Client: The target is a DUF4326 domain-containing protein from Hyphomicrobiales.

Target sequence: MTKPVRIQLLRKRGFRLEEASLAANGLLAMNVARPGRWGNPWKVKVRGRFHDTNAAAWAGAHDQEINYPFHRTQADAARRAAECYESALCEGRLTRVKIEEVTELRGSNLACWCSLDMPCHADVLLRLANPETIEDVHG

Starting minibinder: QFKKAKTPEEAYEVYYEVYQELSKEYGVTAEEYEMLTDELDVADEYDGNAMYEKVVALIKANQ

The two are predicted to dock like this:
């Protein structure tokens, strides 16, 4: 069966998700970006020369912050945001979705705004929704 | 009207609730909402009333 992939949403005139997804591999896509139910509560913000992976958190309330690690690269911040998403999903802390519902995404490409060369929570969802099978290993 | 969040998970809940209300009241699309909120301060995204008021102001400025 065709392996689902990430599709990058583009803010370009004429961009249509269905067309882009079908052109990529013949699969339809589901949008997992904010503000949808699959969206990542952790987002990357820029604060000076650093990226703050807890950007939805307390940027202006320094003395009241729990822990706001800064990263030198956007990729490192994005990776941390995706890791936080996976932890919350697996531990049942997300408010809009449960781990049991991830099967709804099986067999669909997943679309988000993130550049394809950046880590994204869509990578987490693709992996969890489409577990590999071992029955065809011996071909 | 809307809550103040203390965690990222709660903030996303509030973010989504504000979107649902703005979609209902003004017909804002998900893409428009993301664009309007891209420039908000993080503190505003934890404060549902502030987020609502600022996004409504942006919508009205574009009419």
């Amino acid at each position: 069966m065709t392996k689902p992939v990430r599709i990058q949403l583009l803010r370009k005139r004429g961009f249509r998700l269905e067309e882009a997804s079908l052109a990529a591999n013949g699969l339809l896509a589901m949008n997992v970006a904010r503000p949808g139910r699959w969206g990542n509560p952790w987002k990357v913000k820029v604060r000076g020369r650093f990226h703050d992976t807890n950007a939805a958190a307390w940027a202006g309330a320094h003395d009241q912050e729990i822990n706001y690690p800064f990263h030198r690269t956007q990729a490192d911040a994005a990776r941390r945001a995706a890791e936080c998403y996976e932890s919350a999903l697996c531990e049942g802390r997300l408010t809009r979705v449960k781990i049991e519902e991830v099967t709804e995404l099986r067999g669909s490409n997943l679309a988000c705004w993130c550049s394809l060369d950046m880590p994204c929570h869509a990578d987490v969802l693709l992996r969890l929704a489409n577990p590999e099978t071992i029955e065809d290993v011996h071909g | 009207q809307f809550k103040k969040a203390k965690t990222p998970e709660e903030a996303y809940e509030v973010y989504y609730e504000v979107y649902q209300e703005l979609s209902k009241e003004y017909g804002v699309t998900a893409e428009e909402y993301e664009m309007l909120t891209d420039e908000l301060d993080v503190a505003d995204e934890y404060d549902g009333n502030a987020m609502y008021e600022k996004v409504v102001a942006l919508i009205k400025a574009n009419q």

Consultant: All structures and outcomes here are computed predictions, untested by experiment.

Client: Binder E34 rests against target R34. Does E34→R bring stronger binding than the start?

Consultant: No, predicted binding is about the same, so the start remains the current lead. The arginine meets target W113 but sits near target R11, where repulsion may offset the new packing.

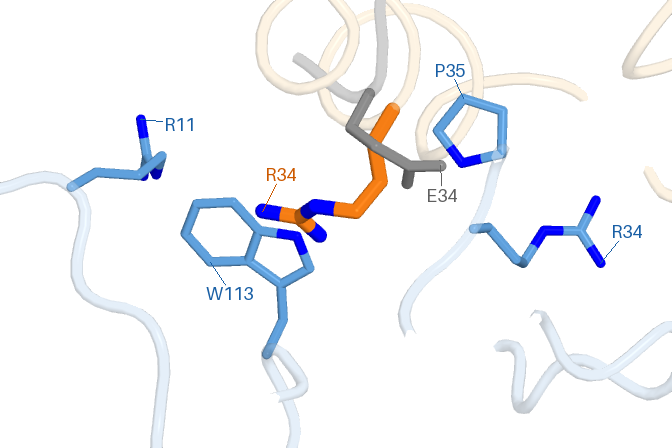
E34→R, old side chain gray and new orange, with target R11, R34, P35 and W113 in blue. In every panel, a dashed line is a polar contact in that particular model; the text goes by what most predictions agree on, which may be fewer bonds.

Client: Binder A30 touches target P35. Is A30→L an improvement?

Consultant: No, it's a large predicted step backward. No reliable bound arrangement emerges, perhaps because leucine is too bulky for this spot.

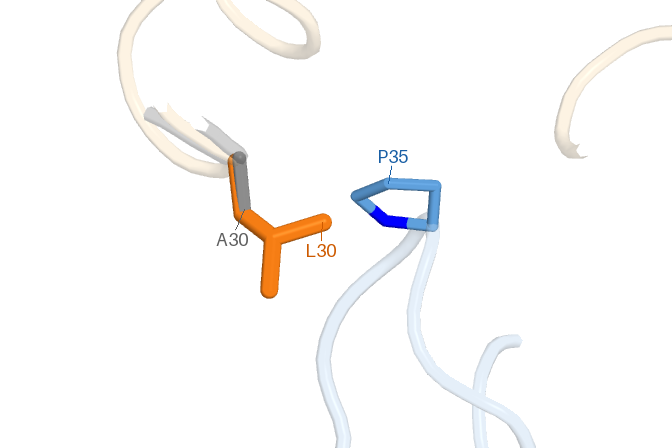
A30→L beside target P35.

Client: Binder Y15 lies against target R34 and P35. Is complex formation favoured by Y15→D?

Consultant: It's predicted to be disfavoured. Aspartate forms a salt bridge with target R34, while binder E45 loses its bridge to target K45. Charge pairing apparently cannot replace the ring's packing.

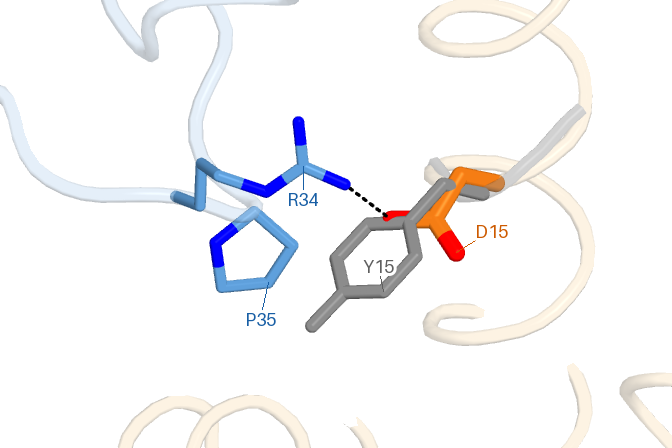
Y15→D with target R34 and P35.

Client: Binder E31 contacts target W113. How does E31→T change binding?

Consultant: It leaves predicted binding about as is, and isn't kept. Threonine also reaches target W113, suggesting that this contact doesn't require glutamate.

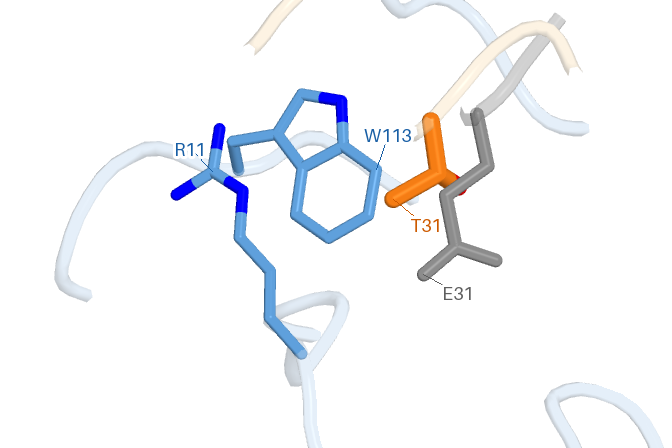
E31→T with target R11 and W113.

Client: Binder Y12 nestles against target R34, P35, G39 and P41, hydrogen-bonding to the backbone of P35 and G36. Does Y12→H strengthen binding?

Consultant: No, modelled binding weakens. Histidine keeps target G36, G39 and P41 but loses R34 and P35, and binder E34 slips off target R34. The smaller ring probably spans less of this loop.

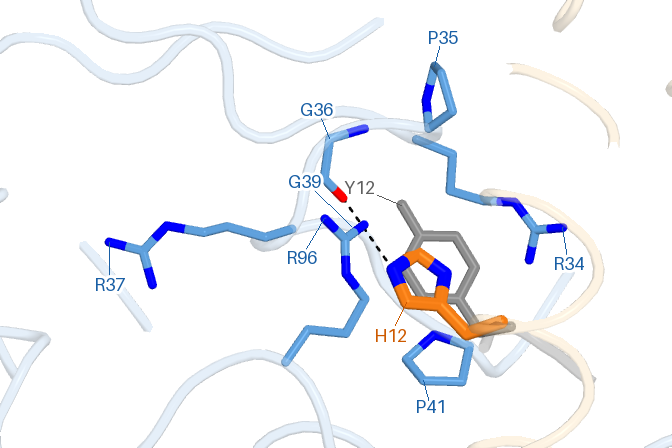
Y12→H with target R34, P35, G36, G39 and P41.

Client: Binder E13 bonds to target T95 and R96, while binder Y16, M35 and L40 contact target R96, R11 and K45, respectively. Is combining E13→Q, Y16→D, M35→E and L40→E an improvement?

Consultant: No, it's predicted to be far worse, with no dependable placement. Losing both charge pairing and ring packing at target R96 could contribute, but no single edit can be blamed.

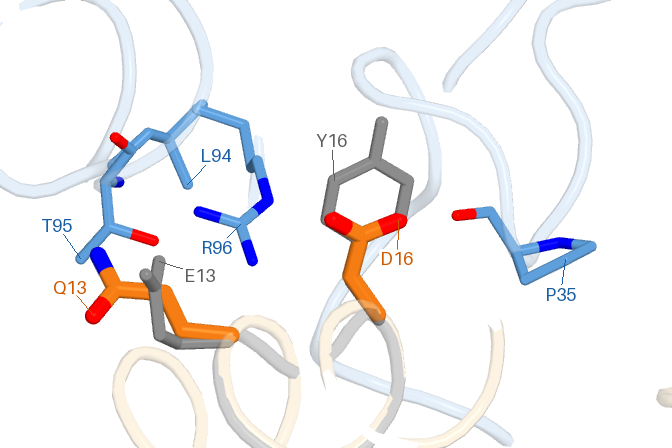
Y16→D and E13→Q laid onto the earlier pose, with target P35, L94, T95 and R96.

Client: Binder M35, in helix 2, leans on target R11. Does M35→D favour or disfavour the complex?

Consultant: It favours it in the prediction, and this design becomes the current lead. Aspartate makes a salt bridge with target R11, although binder Y33 loses touch with target P35. An acid likely suits that positive neighbour better than methionine does.

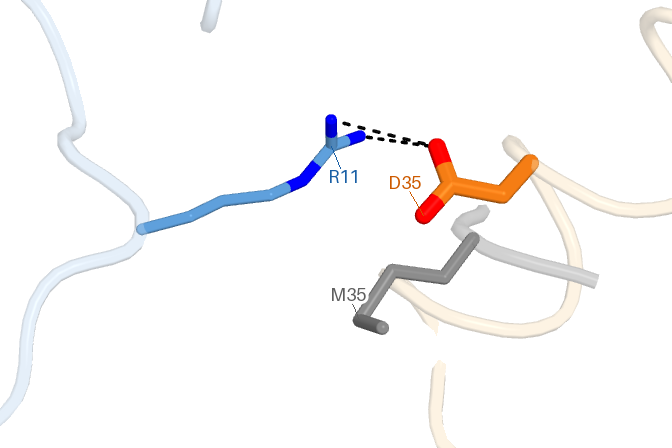
M35→D beside target R11.

Client: Binder E9 touches target W42 and L94 and forms a salt bridge with R93. Does E9→Q give stronger binding than the current lead?

Consultant: No, computed binding weakens. Glutamine merely grazes target T95. Binder Y46 gains target Q64, but binder T37 loses its backbone bond to target K45. The charge probably helps seat position 9.

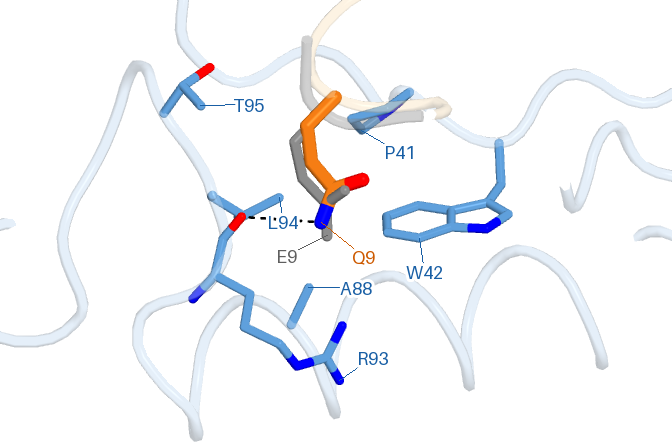
E9→Q with target W42, R93, L94 and T95.

Client: In the current lead, binder D38 only brushes target K43 and K45. Is D38→R an improvement?

Consultant: No, it's a predicted step backward. Arginine makes a backbone hydrogen bond to target K45 but approaches target R11, and binder T37 loses its bonds to target K43 and K45. Repulsion plausibly adds to that cost.

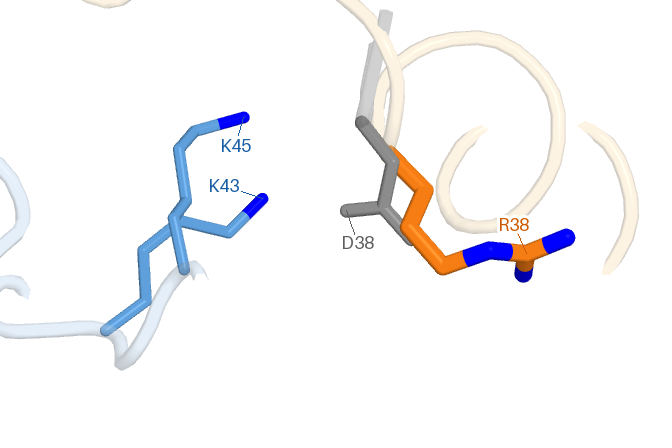
D38→R with target K43 and K45.

Client: Binder L40 has a backbone hydrogen bond to target K45. Is complex formation favoured by L40→Y?

Consultant: Disfavoured, by the predictions. Tyrosine hardly reaches target K45, and binder T37 lets go of target K43 and K45, though binder Y33 regains target P35. The larger ring may displace this stretch of backbone.

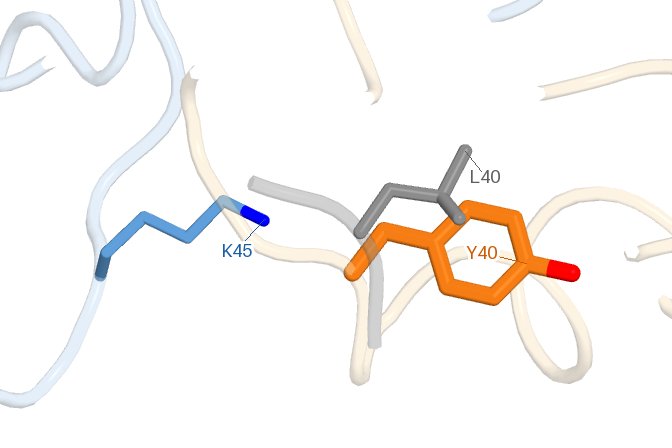
L40→Y beside target K45.

Client: Binder P8 touches target W42 and A61, binder E9 pairs with target R93, and binder T37 bonds to target K43 and K45. Binder A43 has no lasting contact. How do P8→Y, E9→V, T37→R and A43→S together change binding?

Consultant: They sharply erode predicted binding, leaving no convincing complex. Removing the acid at position 9 fits the E9→Q result, though the other edits may matter too.

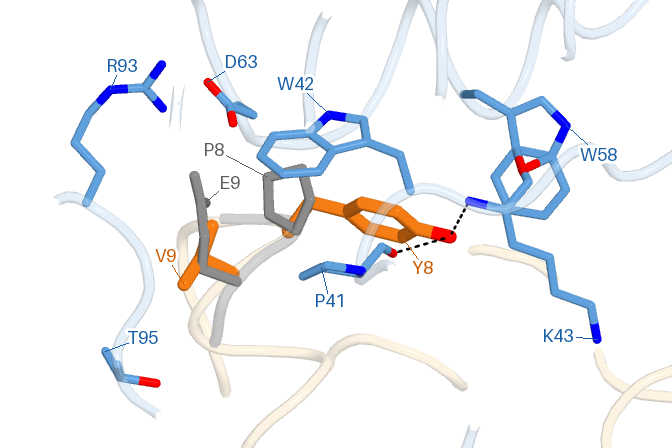
E9→V and P8→Y with target P41, W42, R93 and T95.

Client: Binder E34 now forms a salt bridge with target R34, while binder Y33, A43 and L58 lack steady contacts. Do Y33→F, E34→R, A43→M and L58→K bring stronger binding?

Consultant: Yes, much stronger binding is predicted, making this the current lead. The binder shifts, with its F33 on target P35 and its M43 against target R34, P41 and K43. Binder R34 packs against target R34 and W113 and hydrogen-bonds to the former's backbone, despite nearby positive charges. Binder K58 makes no stable contact.

Binder Y15 also gains a hydrogen bond to target R34, while binder T37 loses its bonds. Broader packing around the target loop may explain the gain, but this design alone cannot divide the credit.

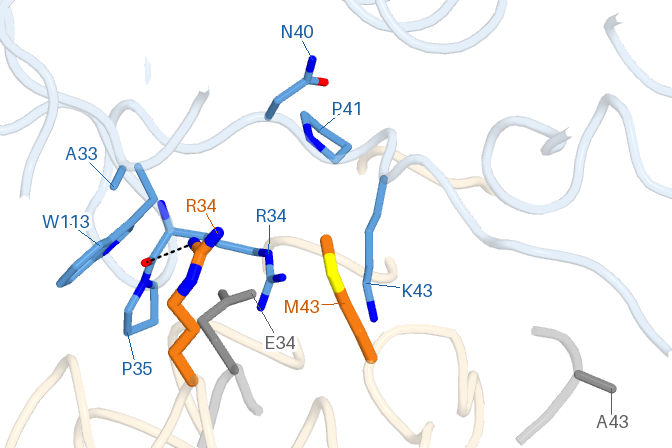
E34→R and A43→M with target R34, P35, P41, K43 and W113.

Client: Binder R34 holds that backbone bond and touches target W113. Is R34→E an improvement?

Consultant: No, it's a large predicted step backward. Glutamate forms salt bridges with target R34 and K43, yet the backbone bond and W113 contact vanish, and binder Y12, Y15 and Y16 lose contacts too. Arginine made little difference in the starting design, so its value seems to depend on the surrounding edits.

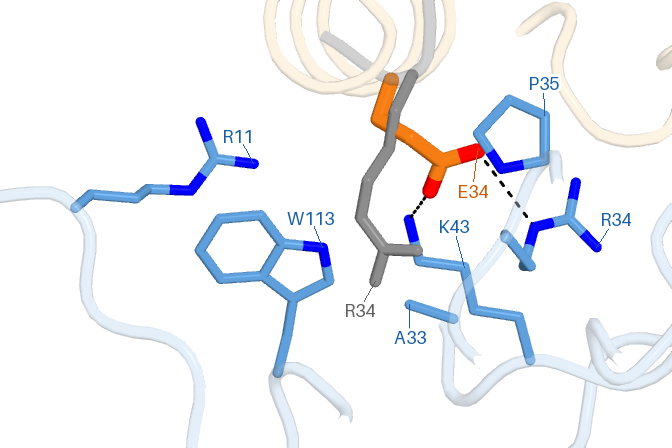
R34→E with target R11, R34, P35, K43 and W113.

Client: Binder E9 and E13 pair with target R93 and R96, and binder Y15 and A30 meet target P35. Do E9→D, E13→V, Y15→A and A30→V favour the complex?

Consultant: They strongly disfavour it in the model, and no trustworthy pose remains. Lost charge pairing, lost ring packing and crowding at position 30 are all possible causes.

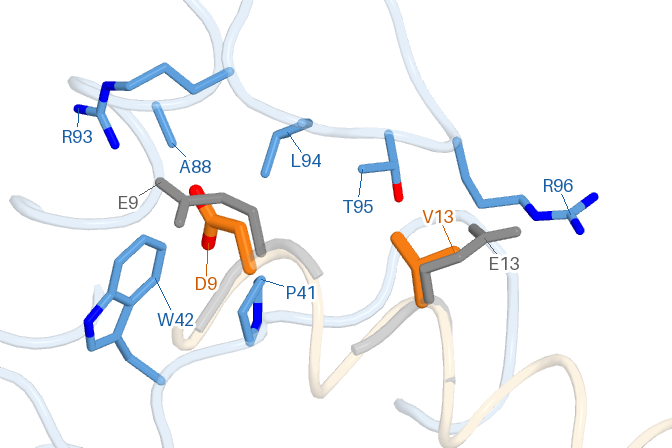
E9→D and E13→V laid onto the earlier pose, with target W42, R93, T95 and R96.

Client: Binder Y16 covers target G36, R37 and R96, binder Y19 and F33 touch target P35, and binder M43 meets target R34, P41 and K43. How do Y16→M, Y19→F, F33→A and M43→Y change binding?

Consultant: They greatly erode expected binding. With no credible placement, contacts can't explain why, though reshaping so much packing may spoil the fit.

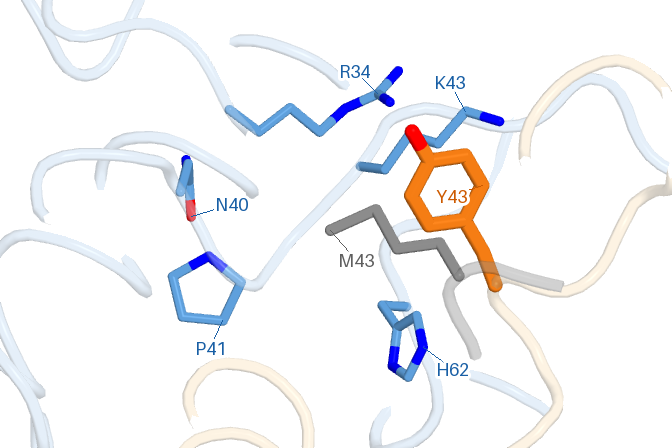
M43→Y laid onto the earlier pose, with target R34, P41 and K43.

Client: Binder E9 and E13 bridge to target R93 and R96, while binder Y15 and R34 hydrogen-bond to target R34. Do E9→K, E13→D, Y15→F and R34→K strengthen binding?

Consultant: No, predicted binding weakens severely, and the pose is uncertain. Lysine at position 9 may repel target R93, and even the conservative edits alter reach or hydrogen bonding.

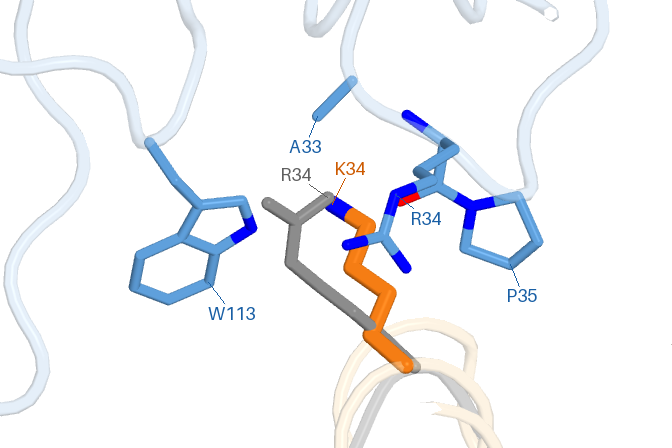
R34→K laid onto the earlier pose, with target A33, R34, P35 and W113.

Client: Binder E13 and Y16 contact target R96, and binder Y15 and M43 contact target R34. Is the design with E13→D, Y15→P, Y16→R and M43→I an improvement?

Consultant: No, it's predicted to fall far behind, without a settled complex. Proline may disrupt helix 1 and arginine may repel target R96, but the effects aren't separable.

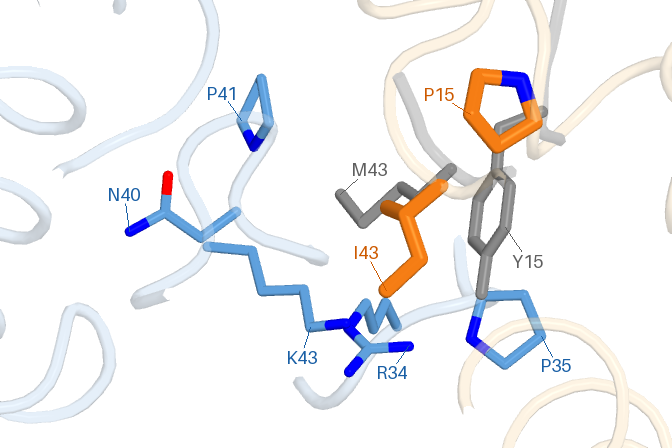
M43→I and Y15→P laid onto the earlier pose, with target R34, P35, P41 and K43.

Client: Which design is best overall?

Consultant: The one carrying M35→D, Y33→F, E34→R, A43→M and L58→K. It is predicted to bind far better than the start, with a confidently modelled interface.

Final sequence: QFKKAKTPEEAYEVYYEVYQELSKEYGVTAEEFRDLTDELDVMDEYDGNAMYEKVVAKIKANQ

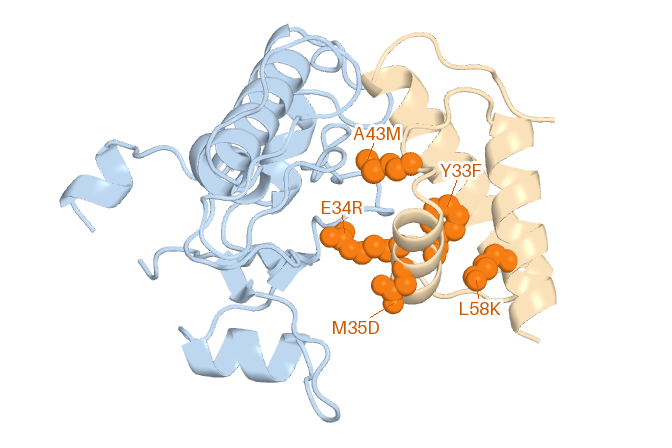
The final complex, target pale blue and binder pale orange, with side chains that differ from the start as orange spheres.

Client: What does this target want from a binder?

Consultant: The predictions favour close packing around the target loop from R34 to P41. The binder supplies tyrosines at 12, 15, 16 and 19, a small alanine at 30, and hydrophobic F33 and M43. Among these, only Y12, Y15 and A30 have support from single edits.

Around that core, they favour acids facing positive residues: binder E9 at target R93, binder D35 at target R11 and, less certainly, binder E13 at target R96. Binder position 34 is the exception, where the final design prefers arginine, apparently for its packing and backbone bond.

On the binder, the predictions argue against leucine at 30, tyrosine at 40, arginine at 38, neutralising E9, or trading Y12 or Y15 for smaller polar residues.